Q: The target is a Rap1a immunity protein domain-containing protein from Tritonibacter mobilis, possibly just one domain: MCVAFLFSGTLVSAGSISGNDLLEGCEADNPIGVERGFCLGFIMGAVDGLKWGALRGIQLVKPDEFDSESYNAITDLALQTCPPDGVENGQIVDIVVQYLAANPQARHNSARALIQLALSESFPCF

The starting binder is an antibody Fv: VH: QVQLQHSGGGLEQPGGSLRISCAASGFTNNHGVMSWVRQAPGKGLQWVSTIYYFSDDGHYADSVRGRFTVSRDTSKNMVYLQMNSLRVEDTALYYCVKHDHSSQFWGQGTLVTVSS VL: DIQMTQSPATLSVSPGETVTLSCRASQSVNGRLAWYRHKAGQAPMILVSGILSQQSGAPARFSGSGYGTEFTLTITSLQSEDFAVYYCLQFKTSLHTFGQGTKVEVK

Where do they meet?

A: VH lies against the target's helical I95, Q98, Y99 and E121 and its tail, F123 to F126. VL covers the helix from E69 to L77, loop residue C82 and F126. All structures and binding outcomes here are computed, not measured. Numbering is sequential along each chain, and residues without a VH or VL label are the target's. Each mutant is built on and compared with the best design so far, the reference.

Q: What comes of VH Y53F with VL L52F and VL T93R?

A: The modelled interface holds about level, so the reference stays. In CDR-L2, VL F52 touches I58 and A78 as well as the leucine's partner, L77. But VH F53 gives up the tyrosine's contacts with I95, Y99 and S122, and VL R93 finds no steady partner. Gains and losses may cancel.

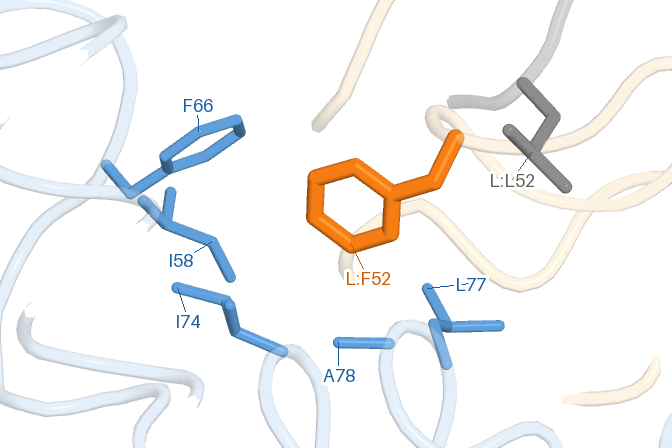
VL L52F near I58, L77 and A78, with the old binder laid onto the new pose; old side chains are gray, new ones orange and target residues blue. The close-ups each come from a single predicted structure, whose polar contacts are dashed; the discussion ignores those that don't recur across predictions.

Q: And VH S55N, VH H99L and VL I51L?

A: The modelled interface improves, making this the reference. VH L99 in CDR-H3 keeps the histidine's contacts with P124 and F126, nonpolar partners that plausibly suit leucine. VH N55 only grazes Q91, and VL L51 loses the isoleucine's contact with I74. The pose also shifts, bringing VH H31 against E121 and letting VH G32 form a backbone hydrogen bond with it. No single replacement can be credited.

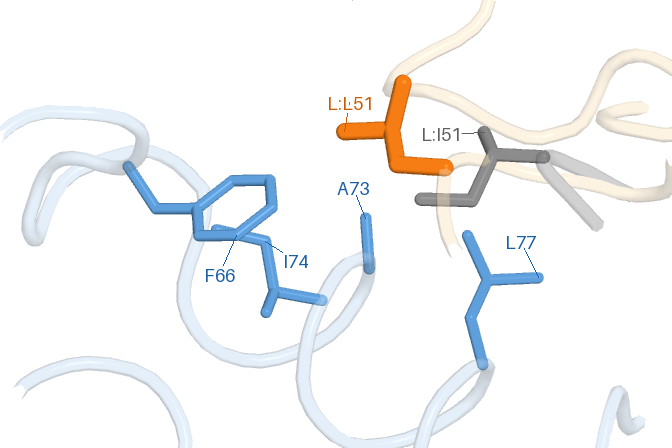
VL I51L beside F66, A73, I74 and L77.

Q: What about VL S49Y alone?

A: It is less likely to bind, by the model, and is dropped. This framework serine hydrogen-bonds to the backbone of F126. Tyrosine lies against L77 and C125 instead, while VL F91 loses L77. The ring may be too bulky to preserve the local fit.

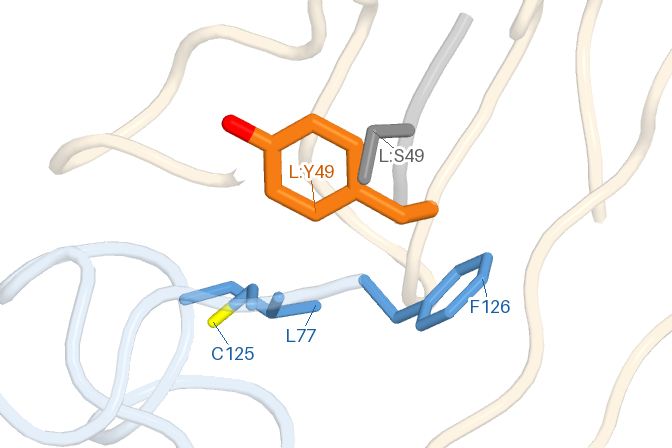
VL S49Y with L77, C125 and F126.

Q: How do VH S35A, VH Y52R and VH Q104H fare?

A: The modelled interface deteriorates sharply, and the reference stands. In the reference, VH Y52 in CDR-H2 rests on P84 and F123, VH Q104 meets F126 and VH S35 brushes it. The mutant cannot be placed reliably, so its contacts are unknown. Arginine might suit that nonpolar patch poorly, but any of the three could be responsible.

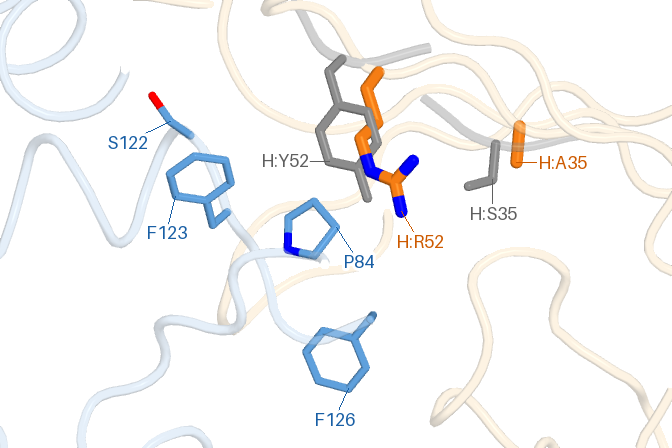
VH Y52R and VH S35A near P84, F123 and F126.

Q: What does VL R32Y do?

A: By the model it is more likely to bind, and it becomes the reference. The CDR-L1 arginine formed a salt bridge with D76. Tyrosine hydrogen-bonds to that aspartate and also covers A73, L77 and C82. The ring probably buries more nonpolar surface while the hydroxyl still satisfies the acid, outweighing the lost charge pair.

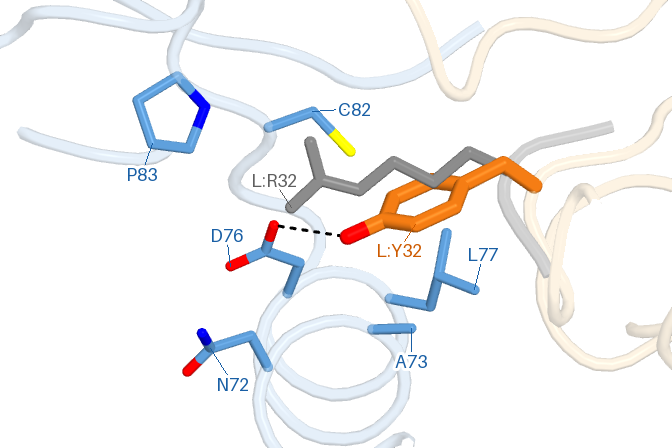
VL R32Y among A73, D76, L77 and C82.

Q: And VH H31Y with VL N30Y?

A: The modelled interface improves, and both join the reference. In CDR-H1, the histidine lay against E121; VH Y31 keeps that contact, adds Y99 and hydrogen-bonds to N103. In CDR-L1, VL Y30 extends the asparagine's contact with A73 to E69 and S70. VH H101 also gains a hydrogen bond to E121. Both tyrosines appear to reach partly polar surface that shorter side chains missed, though their shares cannot be separated.

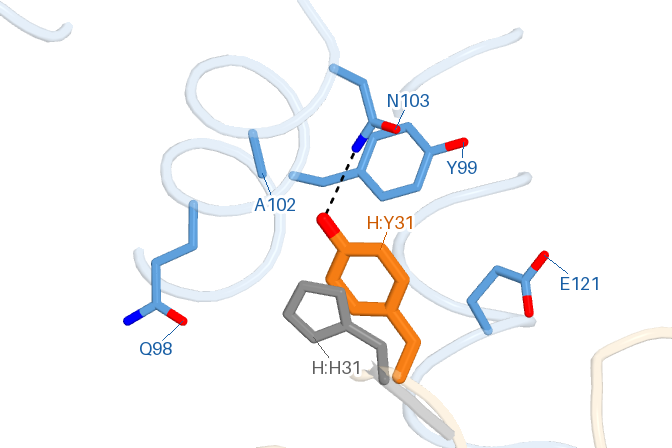
VH H31Y near Y99, N103 and E121.

Q: What happens with VH Y31L and VL G50V?

A: This mutant is far less likely to bind, by the model, and is set aside. VH L31 still touches Y99 and E121 but cannot hydrogen-bond to N103. VL V50 in CDR-L2 presses on L77, which glycine hardly reached. The lost bond, crowding or both could explain it.

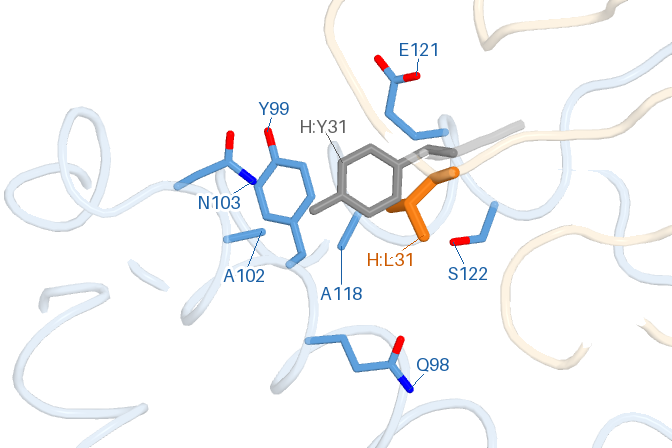
VH Y31L near Y99, N103 and E121.

Q: How about VH F54I and VL F91Y?

A: The modelled interface is essentially unchanged, and neither is kept. In CDR-H2, VH I54 retains I95 but trades the phenylalanine's Q91 and D94 for S122 and F123. In CDR-L3, VL Y91 keeps L77, C82 and F126, adding C125 and a hydrogen bond to the F126 backbone. Both remain substantial, largely nonpolar side chains, which may be why the pair is tolerated.

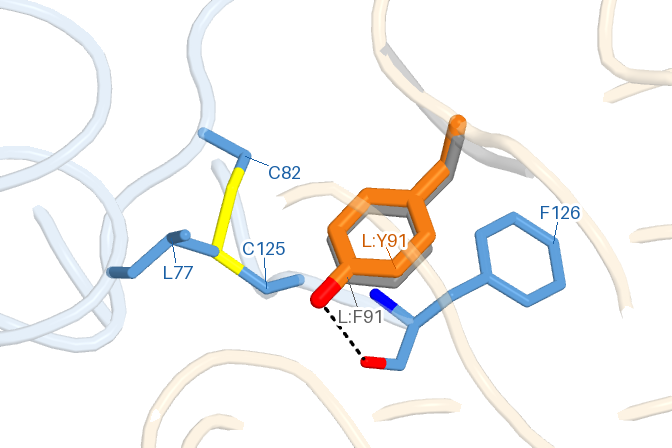
VL F91Y among L77, C82, C125 and F126.

Q: And VH F54N together with VH L99A?

A: A large deterioration of the modelled interface leaves the reference in place. VH N54 has no lasting contact where phenylalanine covered Q91, D94 and I95. VH A99 reaches P124 but no longer F126, and the bond from VH Y31 to N103 disappears. Removing nonpolar bulk at two places probably loosens VH.

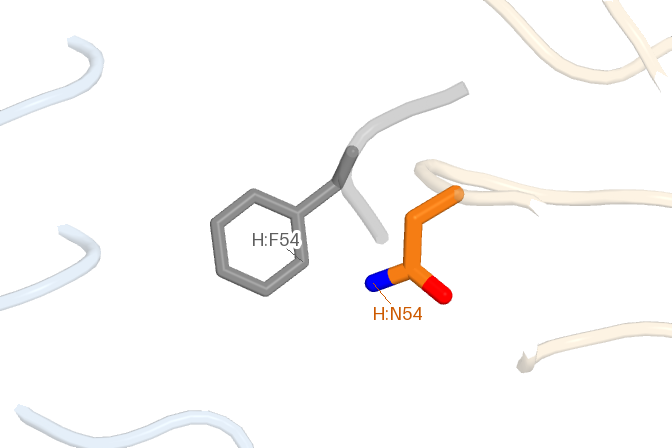
VH F54N with the old binder laid onto the new pose and no target residue near enough to draw.

Q: What of VH Y53L, VH L99G and VL L52N?

A: It is less likely to bind, by the model, so none is carried forward. VH 53 and VL 52 lack steady target contacts both before and after. Suspicion therefore falls on VH G99, which only skims P124 and F126, where leucine sat firmly. VH H101 also loses E121, and VH Y31 its bond to N103.

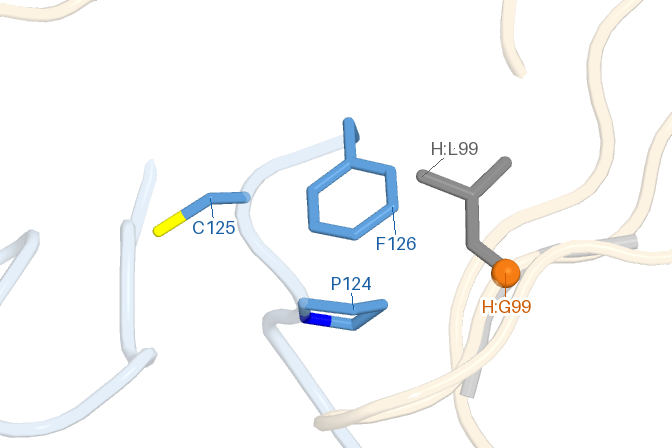
VH L99G beside P124, C125 and F126.

Q: What follows from VH Q104V, VL Y32W and VL H96M?

A: The modelled interface deteriorates severely, and the reference is retained. No dependable pose emerges, so the cause is uncertain. Tryptophan is larger than VL Y32 and lacks the hydroxyl that suits D76. The other replacements alter the surroundings of F126, which VL H96 contacts and VH Q104 grazes.

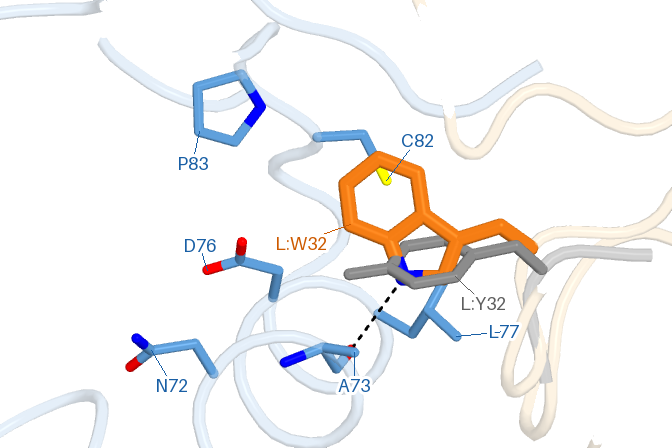
VL Y32W near A73, D76, L77 and C82.

Q: And VH Y52N, VL Y30F and VL S49A?

A: By the model, binding is much less likely, and the reference stays. The mutant has no trustworthy pose to inspect. It removes the VH Y52 ring from P84 and F123, the VL Y30 hydroxyl near E69 and S70, and the VL S49 hydroxyl beside F126. Which loss matters is unresolved.

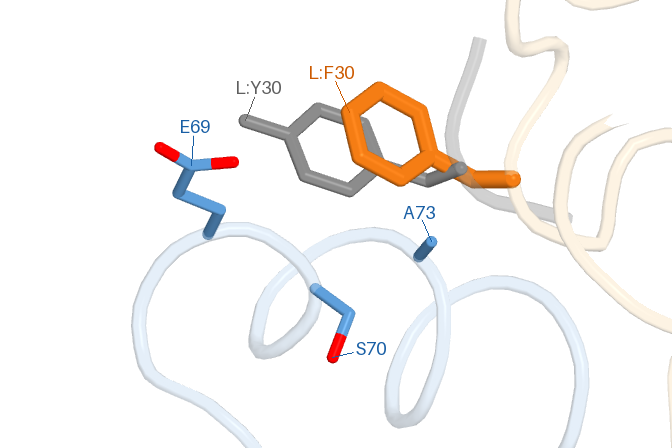
VL Y30F with E69, S70 and A73.

Q: How does the combination of VH Y52D, VH F54L and VL Y30E do?

A: The modelled interface deteriorates greatly, and the mutant is discarded. VH D52 loses F123 and scarcely reaches P84, VH L54 just brushes I95, and VL E30 keeps only A73. VH Y31 comes away from Y99, N103 and E121 too. Three rings are gone, and the added negative charges may suit this acidic site poorly.

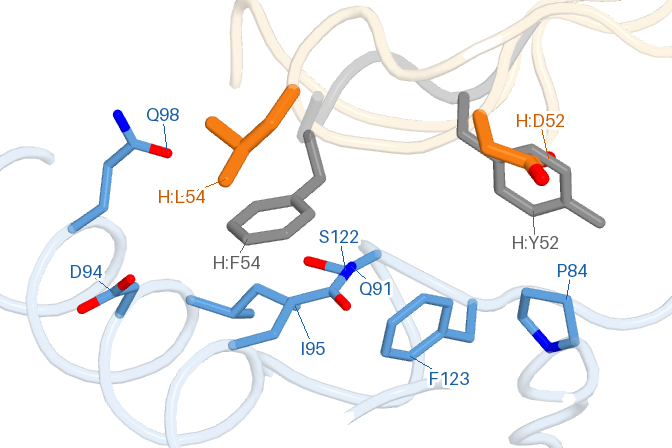
VH F54L and VH Y52D near P84, I95 and F123.

Q: What about VL G50I alone?

A: It is less likely to bind, by the model, and is not kept. Isoleucine meets A73, D76 and L77, where glycine merely skirted L77, so the contacts alone do not explain the decline. A branched side chain may crowd the helix or strain the loop, which would also fit the mutant containing VL G50V.

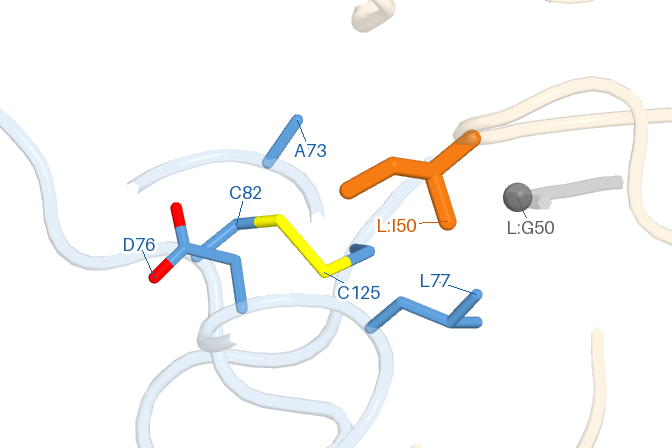
VL G50I beside A73, D76 and L77.

Q: Which design is best overall?

A: The one carrying VH H31Y, VH S55N, VH H99L, VL N30Y, VL R32Y and VL I51L. It is far more likely to bind than the start, by the model, though its predicted interface is only moderately confident.

Its sequence is: VH: QVQLQHSGGGLEQPGGSLRISCAASGFTNNYGVMSWVRQAPGKGLQWVSTIYYFNDDGHYADSVRGRFTVSRDTSKNMVYLQMNSLRVEDTALYYCVKLDHSSQFWGQGTLVTVSS VL: DIQMTQSPATLSVSPGETVTLSCRASQSVYGYLAWYRHKAGQAPMILVSGLLSQQSGAPARFSGSGYGTEFTLTITSLQSEDFAVYYCLQFKTSLHTFGQGTKVEVK

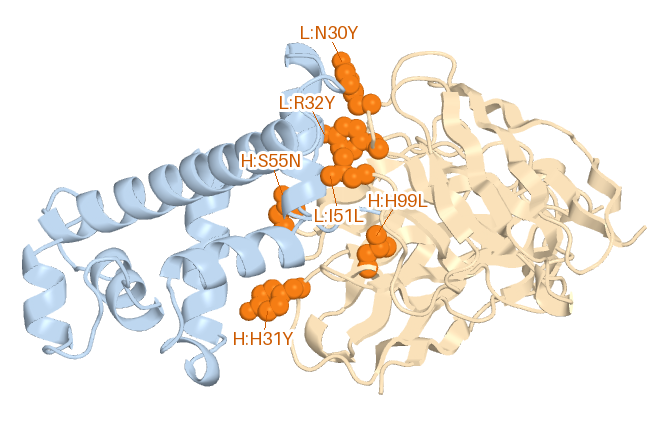
The whole final complex, with the target pale blue, the binder pale orange and side chains that differ from the start as orange spheres.

Q: What does this target want from a binder?

A: The predictions favor tyrosines on its mixed polar and nonpolar surfaces: VL Y32 at D76 and L77, the best isolated evidence, then the pairing of VL Y30 along E69 to A73 with VH Y31 at Y99, N103 and E121. They favor nonpolar bulk at VH 99 against P124 and F126 and at VH 54 against I95, and rings at VH 52 over P84 and F123 and at VL 91 beside L77 and F126. VH G32 and VH H101 supply hydrogen bonds to E121.

They disfavor bulk in place of VL S49 or VL G50. With less certainty, since those replacements came in groups, they also disfavor shrinking VH L99 or swapping the interface rings for small polar or charged residues.